# A minibinder against a Verrucomicrobiota transcriptional regulator

The target is a transcriptional regulator from Verrucomicrobiota, possibly a single domain of it.

Target sequence: MAHKIRLKKVTIVGERVLYDDLIDLLKRHHVSGWTAKNVIGEGSRGVHASDWEGSNTQIYTLVTEQIADAIMDEIAALYFENWSVVVYSQDVEVLRGNKYQAQ

Starting binder, 93 residues: GLIRLLAEHPQLLLDALEDQKTPEDVIRAARDRIAAEDPELAEFVARKAREKRDRFVADAARSGVDPDPEEVADLVRRLVVVSLRTELREQSQ

The predicted pose of the binder on its target:
């Protein structure tokens, strides 16, 4: 029987040029993995990525509450002043979730 | 130290670089302006700026786009500030 583990899904949406920096941020918090996709959104500056692949990136990861809070705090500290970045978390239940708790 | 000054007051660096028209010029100018006071920070900034330029150029190439060098330069300037703030935060533990 599979047990449900309660975790947080942290979602980050920002300009596509931030992708590498956002992934590095997640790696510093030792997340077990992430999912990312290019998305259409308002707010791109400079090169018009929306004209050919979408202007934004959406990244999410499954983490404990402690790691979710730390990720959100760092994103606010690094990005909120000068960038259009959205970050939020959602409560989720995950099968086979114990591998995310060790991270 | 110099990293704290630039991370907390990024306009000091951004103003110094605002007239550079290409990402290569931004990288050179940032490195040169920092090197006299902090050679290790100068190399860190140059390395981060090159990484951000290379990622952006690779994304554009994948889509067949030839990006405007001045817009790439602007993105590199803004992204270096993120790198400085990240490094300061890590040093502060």
């Amino acid at each position: 029987m599979a047990h449900k583990i309660r975790l947080k899904k942290v979602t980050i949406v920002g300009e596509r040029v931030l992708y590498d920096d956002l992934i590095d941020l997640l790696k510093r918090h030792h997340v077990s993995g992430w999912t990312a996709k290019n998305v259409i959104g308002e707010g791109s500056r400079g090169v018009h990525a929306s004209d050919w692949e979408g202007s934004n990136t959406q990244i999410y990861t499954l983490v404990t509450e402690q790691i979710a809070d730390a990720i959100m705090d760092e994103i606010a500290a690094l990005y909120f002043e000068n960038w259009s970045v959205v970050v939020y978390s959602q409560d989720v239940e995950v099968l086979r979730g114990n591998k995310y708790q060790a991270q | 130290g110099l990293i704290r000054l630039l991370a907390e007051h990024p306009q000091l660096l951004l103003d110094a670089l605002e007239d550079q028209k290409t990402p290569e010029d931004v990288i050179r100018a940032a490195r040169d302006r920092i090197a006299a006071e902090d050679p290790e920070l100068a190399e860190f900034v140059a390395r981060k700026a090159r990484e951000k330029r290379d990622r952006f150029v690779a994304d554009a190439a994948r889509s067949g786009v030839d990006p405007d060098p001045e817009e790439v330069a602007d993105l590199v300037r803004r992204l270096v500030v993120v790198s400085l703030r990240t490094e300061l935060r890590e040093q502060s533990q």

The target site combines a hydrophobic patch (V17, W52, L78, Y79, W83) with charged residues, including E15, R16, D20, D21, R28 and E74. The binder meets it mainly through helices 3 and 4 and the loop between them. All structures and binding outcomes here are computed predictions, not measurements.

Each candidate is made from the template, the best design so far. Residues belong to the binder unless marked as the target's.

## 1. R62N

R62, in helix 3, sits close to another positive charge, target R16. What R62N does to predicted binding is improve it. N62 makes no steady contact with the target, so the gain probably comes from relieving charge repulsion. This candidate becomes the template.

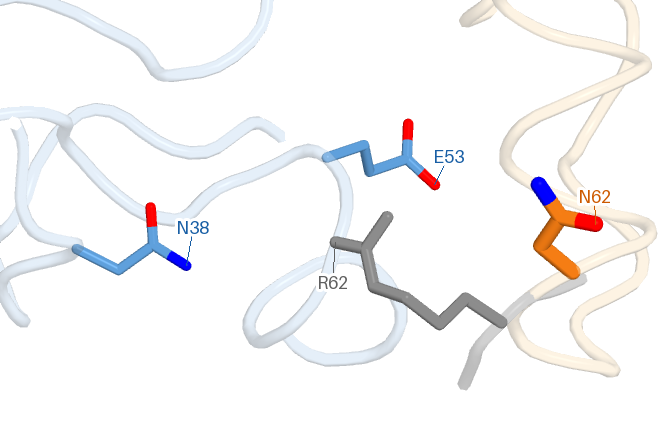
R62N near target N38 and E53, with the old side chain in gray, the new one in orange and target residues in blue. Each close-up shows one of several predicted models, with close polar atoms joined by dashes; the text counts only contacts that most of the models share.

## 2. V65E

Loop residue V65 lies against target W52 in the starting design but has no stable contact in the current template. With V65E, modeled association is on par with the template, which stays. E65 finds no partner either, suggesting that its charge can remain in solvent at little cost.

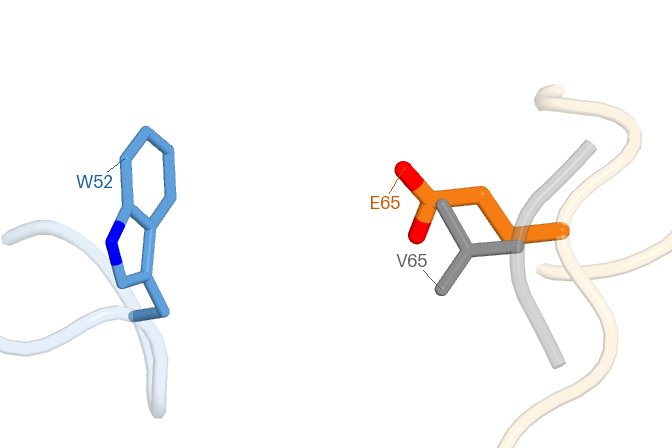
V65E beside target W52.

## 3. R55M+F56E+R89I

In helix 3, R55 forms salt bridges with target D20 and D21, and F56 rests against target V17 and W52. In helix 4, R89 pairs with target E74 and touches target L78.

Predicted binding worsens sharply, and the template is kept. The candidate has no reliable placement on the target. Removing salt bridges and putting a carboxylate against a hydrophobic surface could both hurt, but their effects cannot be separated.

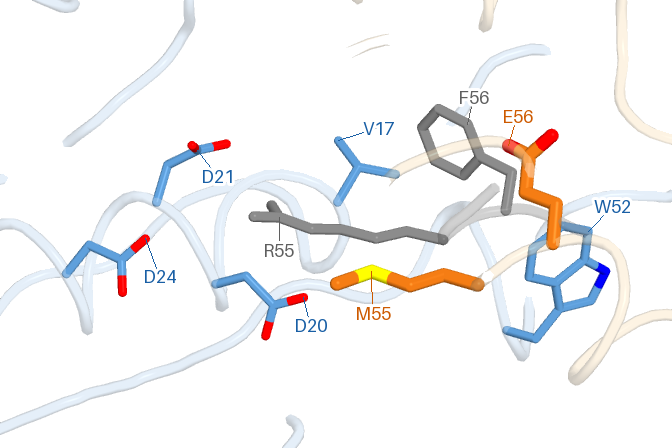
R55M and F56E laid onto the template's pose, with target V17, D20, D21, D24 and W52.

## 4. K52L+P67V+L75V

K52 in helix 3 makes a salt bridge to target D21, loop residue P67 touches target W52, and L75 in helix 4 meets target V17. Think of this set as a large predicted downgrade, which is not carried forward.

No convincing bound arrangement emerges. Leucine cannot replace lysine's charge, losing proline may loosen the loop, and valine has less reach than leucine. Any of these could contribute.

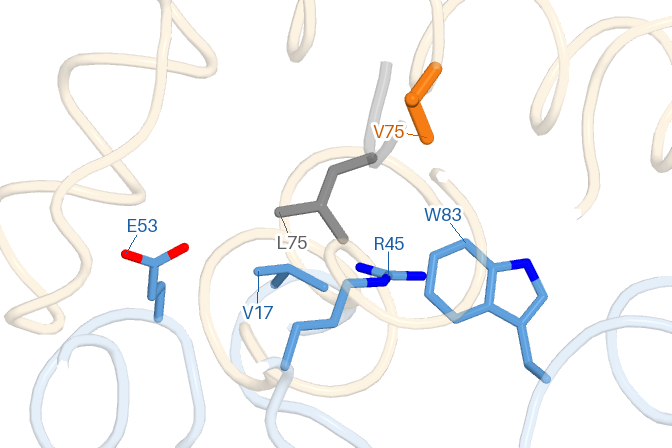
L75V laid onto the template's pose, with target V17, R45, E53 and W83.

## 5. R78Q

R78, in helix 4, lies against target W83 and hydrogen-bonds to the backbone of target N82, while sitting near the like-charged target R45. R78Q is predicted to lower affinity, so arginine stays.

Q78 still touches target W83 but lacks the hydrogen bond. New packing elsewhere, including L79 against target V17, does not compensate. Arginine's reach and hydrogen bonding apparently outweigh the nearby repulsion.

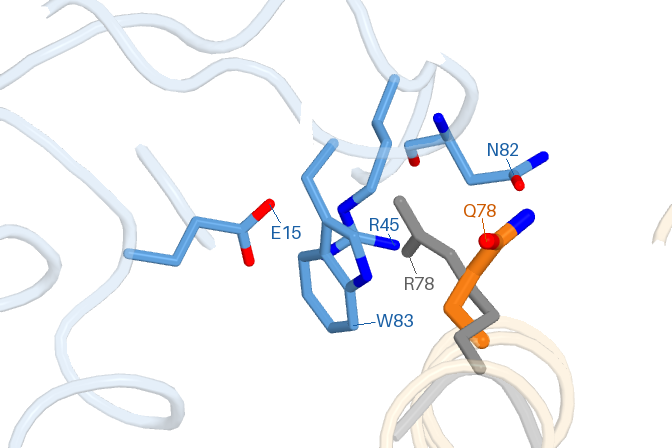
R78Q among target E15, R45, N82 and W83.

## 6. P67L+L75G

P67 contacts target W52 from the loop, and L75 contacts target V17 from helix 4. This pair greatly reduces computed binding, leaving the template in place.

The complex is too uncertain for contacts to be read. Glycine removes a hydrophobic side chain and tends to destabilize helices, a plausible cost. As in candidate 4, however, the proline changes too, so neither position is isolated.

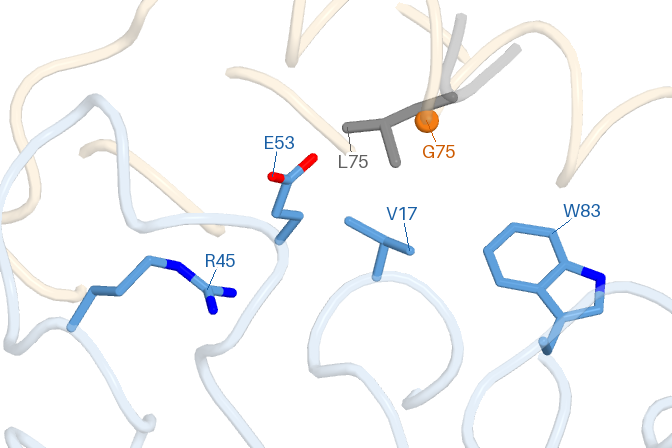
L75G with target V17, R45, E53 and W83.

## 7. I3V+E90L

I3, in helix 1, has no lasting target contact, while E90, in helix 4, forms a salt bridge with target R28. For the binder carrying both mutations, predicted association is favored, and it becomes the template.

V3 stays off the interface, and L90 packs against target R28. Elsewhere, R78 gains a salt bridge to target E15, P10 meets target E81, and S63 meets target W52. Leucine against arginine's aliphatic stem may be worth more than an exposed ion pair, though I3V could share the credit.

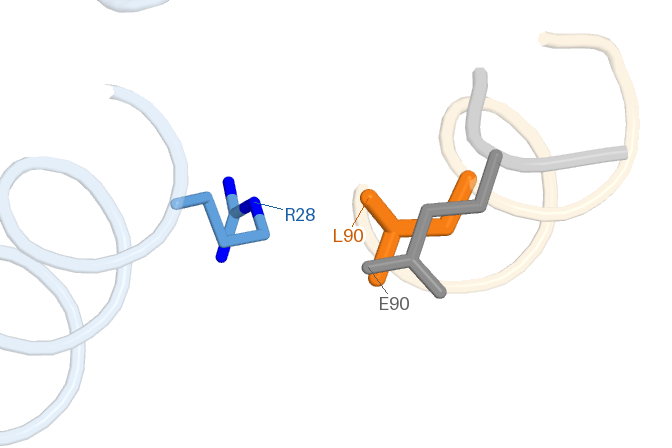
E90L beside target R28.

## 8. S92A

S92 lies at the end of helix 4, without a steady target partner. Binding with S92A improves in the model, and the mutation joins the template.

A92 has no partner either, although K52 now rests against target V17. Alanine's preference for helices may help, but the local contacts do not explain the gain.

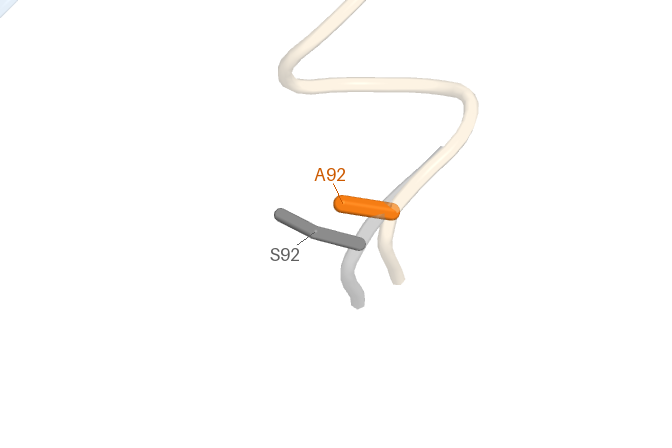
S92A, with no target residue close enough to be drawn.

## 9. D59P+R85Y

D59, in helix 3, pairs with target R16 and also touches target W52. R85, in helix 4, makes a salt bridge to target E81. The combination amounts to a severe downgrade in predicted binding and is dropped.

The model cannot place this candidate with confidence. Proline removes a complementary charge and may distort helix 3, though the bulky tyrosine could also contribute.

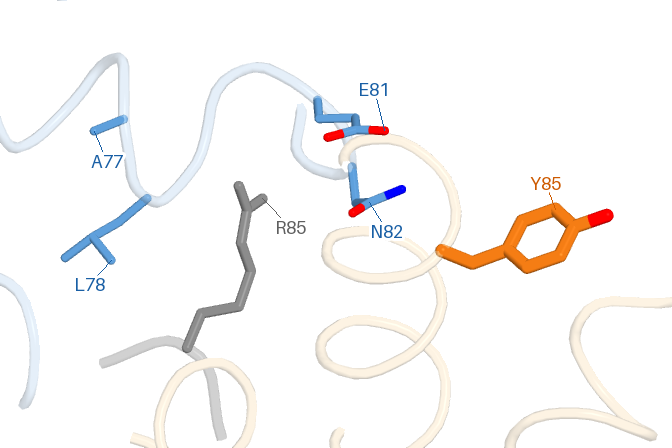
R85Y laid onto the template's pose, with target A77, L78, E81 and N82.

## 10. E71T

E71, early in helix 4, only grazes target H48 and A49. The prediction marks E71T as affinity-lowering, so the template stands.

T71 has no steady contact. K52 loses its packing with target V17, S63 its hydrogen bond to the backbone of target E53, and R78 its packing with target N82. Beta-branched threonine suits helices less well than glutamate and may shift how the binder sits.

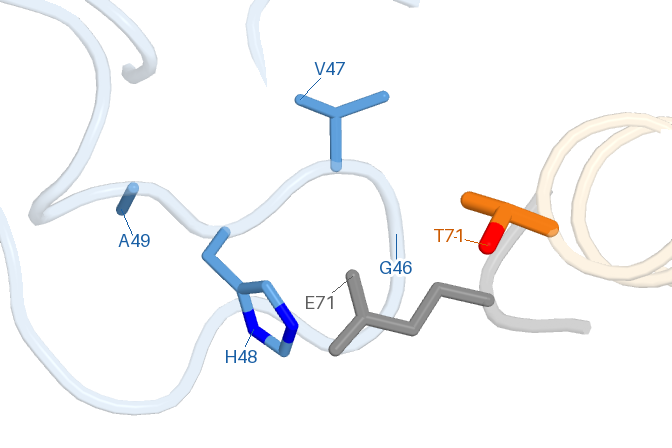
E71T near target G46, V47, H48 and A49.

## 11. L14R

L14, in helix 1, makes marginal contact with target N82. What L14R does to modeled binding is reduce it, and leucine is retained.

R14 is just as peripheral. L75 gains contact with target V17 as K52 loses it, and the links from D59 to target R16 (a salt bridge) and S63 to target E53 (a backbone hydrogen bond) disappear. The effect looks indirect, perhaps because leucine supports the binder's own helix packing.

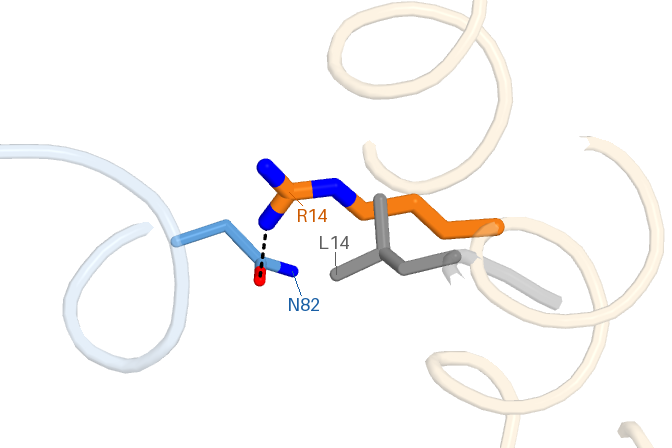
L14R near target N82.

## 12. S63N+L75A

S63, in helix 3, touches target W52 and hydrogen-bonds to the backbone of target E53. L75 now lies against target W83. With both mutations, computed association is strongly disfavored, and the template is unchanged.

N63 merely brushes target R16, and A75 holds no steady contact. K52 and R78 also lose some packing. Every candidate that shortens L75 fares much worse, consistent with a need for hydrophobic bulk, although each carries other mutations.

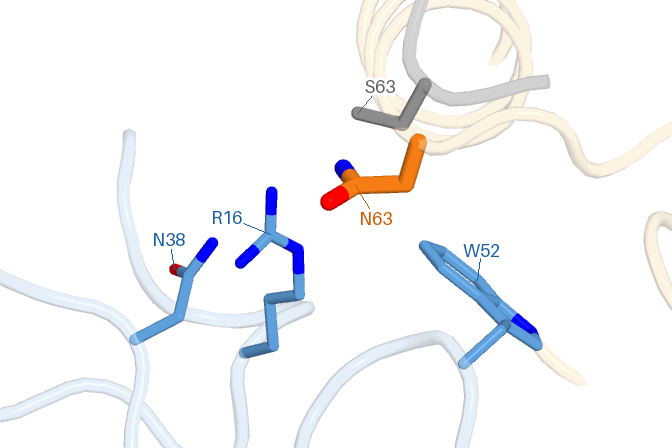
S63N with target R16, N38 and W52, the template laid onto the candidate's pose.

## 13. L90V

L90 leans against target R28 from late in helix 4. Predicted binding with L90V worsens, so leucine stays.

V90 still reaches target R28, while K52 loses its packing with target V17. Hydrophobicity alone seems insufficient here: leucine, which also outperforms glutamate in candidate 7 alongside I3V, offers more length and better helix propensity than valine.

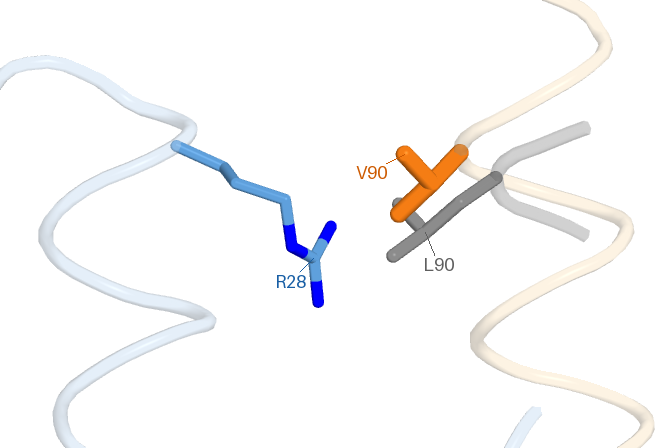
L90V beside target R28.

## 14. A60V

A60, in helix 3, sits against target W52. Think of A60V as neutral for predicted binding; the template keeps alanine.

V60 maintains the contact, but V65 loses its own with target W52, and S63 loses its hydrogen bond to target E53. The extra bulk may simply trade against its neighbors' interactions.

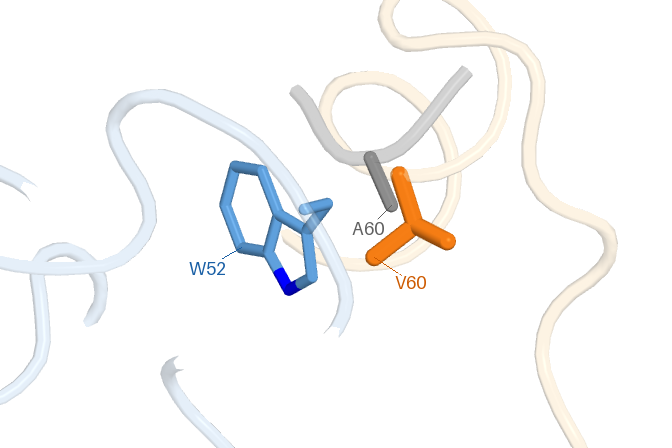
A60V beside target W52.

## 15. L14A+V82Y

L14 lightly touches target N82, while V82, in helix 4, nestles against target Y79 and W83. The candidate is computed to be affinity-lowering and is set aside.

A14 has no steady contact. Y82 keeps the aromatic neighbors and adds hydrogen bonds to target D21 and Y79, but L79 loses target V17 and R89 loses target E74. Tyrosine may displace helix 4, or trimming L14 may weaken the fold. New hydrogen bonds do not guarantee a better interface.

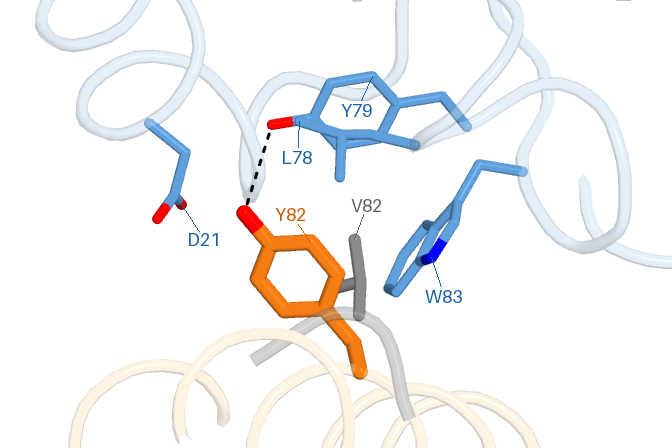
V82Y among target D21, L78, Y79 and W83.

## 16. P10L+E18R+R85A

In helix 1, P10 touches target E81 and E18 has no stable partner. R85 forms a salt bridge with target E81 from helix 4. Together, these mutations improve predicted binding, and all enter the template.

L10 and R18 make no steady target contact, and A85 only skims target L78. In helix 3, K48 gains a salt bridge to target D21, and K52 a hydrogen bond to the backbone of target V17. The binder may settle more favorably, though no single mutation can be credited. The bridge to target E81 appears dispensable in this setting.

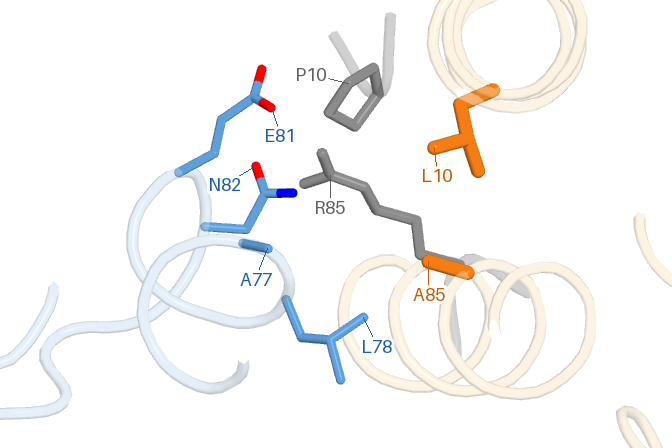
R85A and P10L with target A77, L78, E81 and N82.

## 17. K48N+R55K+D59W

Along helix 3, K48, R55 and D59 form salt bridges with target D21, D20 and R16, respectively. For this candidate, modeled association is heavily disfavored, and the template remains.

No trustworthy pose results. Asparagine and tryptophan remove complementary charges, tryptophan adds bulk, and lysine keeps its charge with less reach than arginine. Disrupted charge matching is a likely cause, with individual shares unknown.

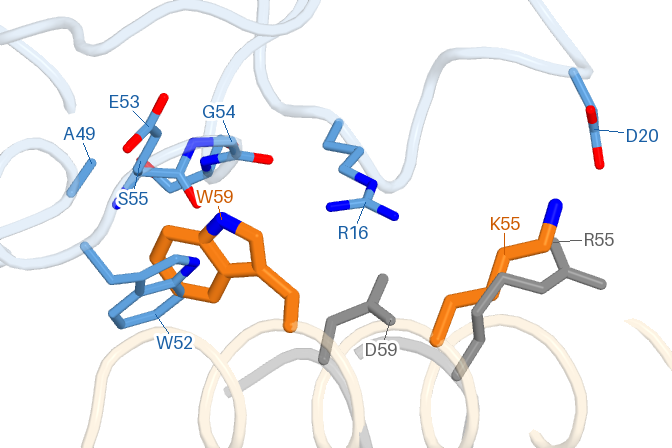
D59W and R55K laid onto the template's pose, with target residues including R16, D20, W52 and E53.

## The final design

Candidate 16 is the overall best, carrying I3V+P10L+E18R+R62N+R85A+E90L+S92A. Its predicted binding is far better than the starting binder's, and its interface is modeled with confidence.

Final sequence: GLVRLLAEHLQLLLDALRDQKTPEDVIRAARDRIAAEDPELAEFVARKAREKRDRFVADAANSGVDPDPEEVADLVRRLVVVSLATELRLQAQ

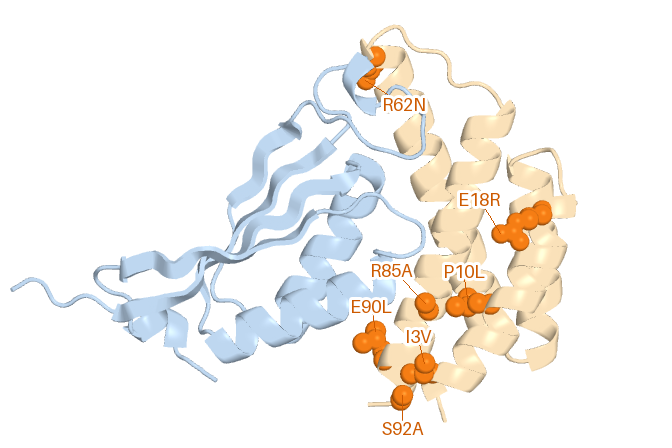
The whole final complex, with the target in pale blue, the binder in pale orange and side chains that differ from the start as orange spheres.

## What this target wants from a binder

The predictions favor a hydrophobic center. F56, A60, S63 and V65 gather around target W52, with valine also tolerated at position 60. L75, L79 and V82 cover target W83, with L79 extending to target V17 and V82 to target L78 and Y79. The favored designs keep a full-sized leucine at 75 and a compact valine at 82.

Around this center, they favor matched charges: K48 and K52 for target D21, R55 for target D20, D59 for target R16, and R89 for target E74. That evidence comes from combined mutations. Single mutations support arginine at 78, which reaches target E15, N82 and W83, leucine at 90 against target R28, and neutral asparagine at 62 in place of an arginine near target R16.

The models argue against stripping these charge pairs in groups, charging the hydrophobic center, or putting proline or glycine in the contact helices. They also prefer L14, E71 and A92, which have little or no target contact, suggesting that support for the binder's own fold matters too.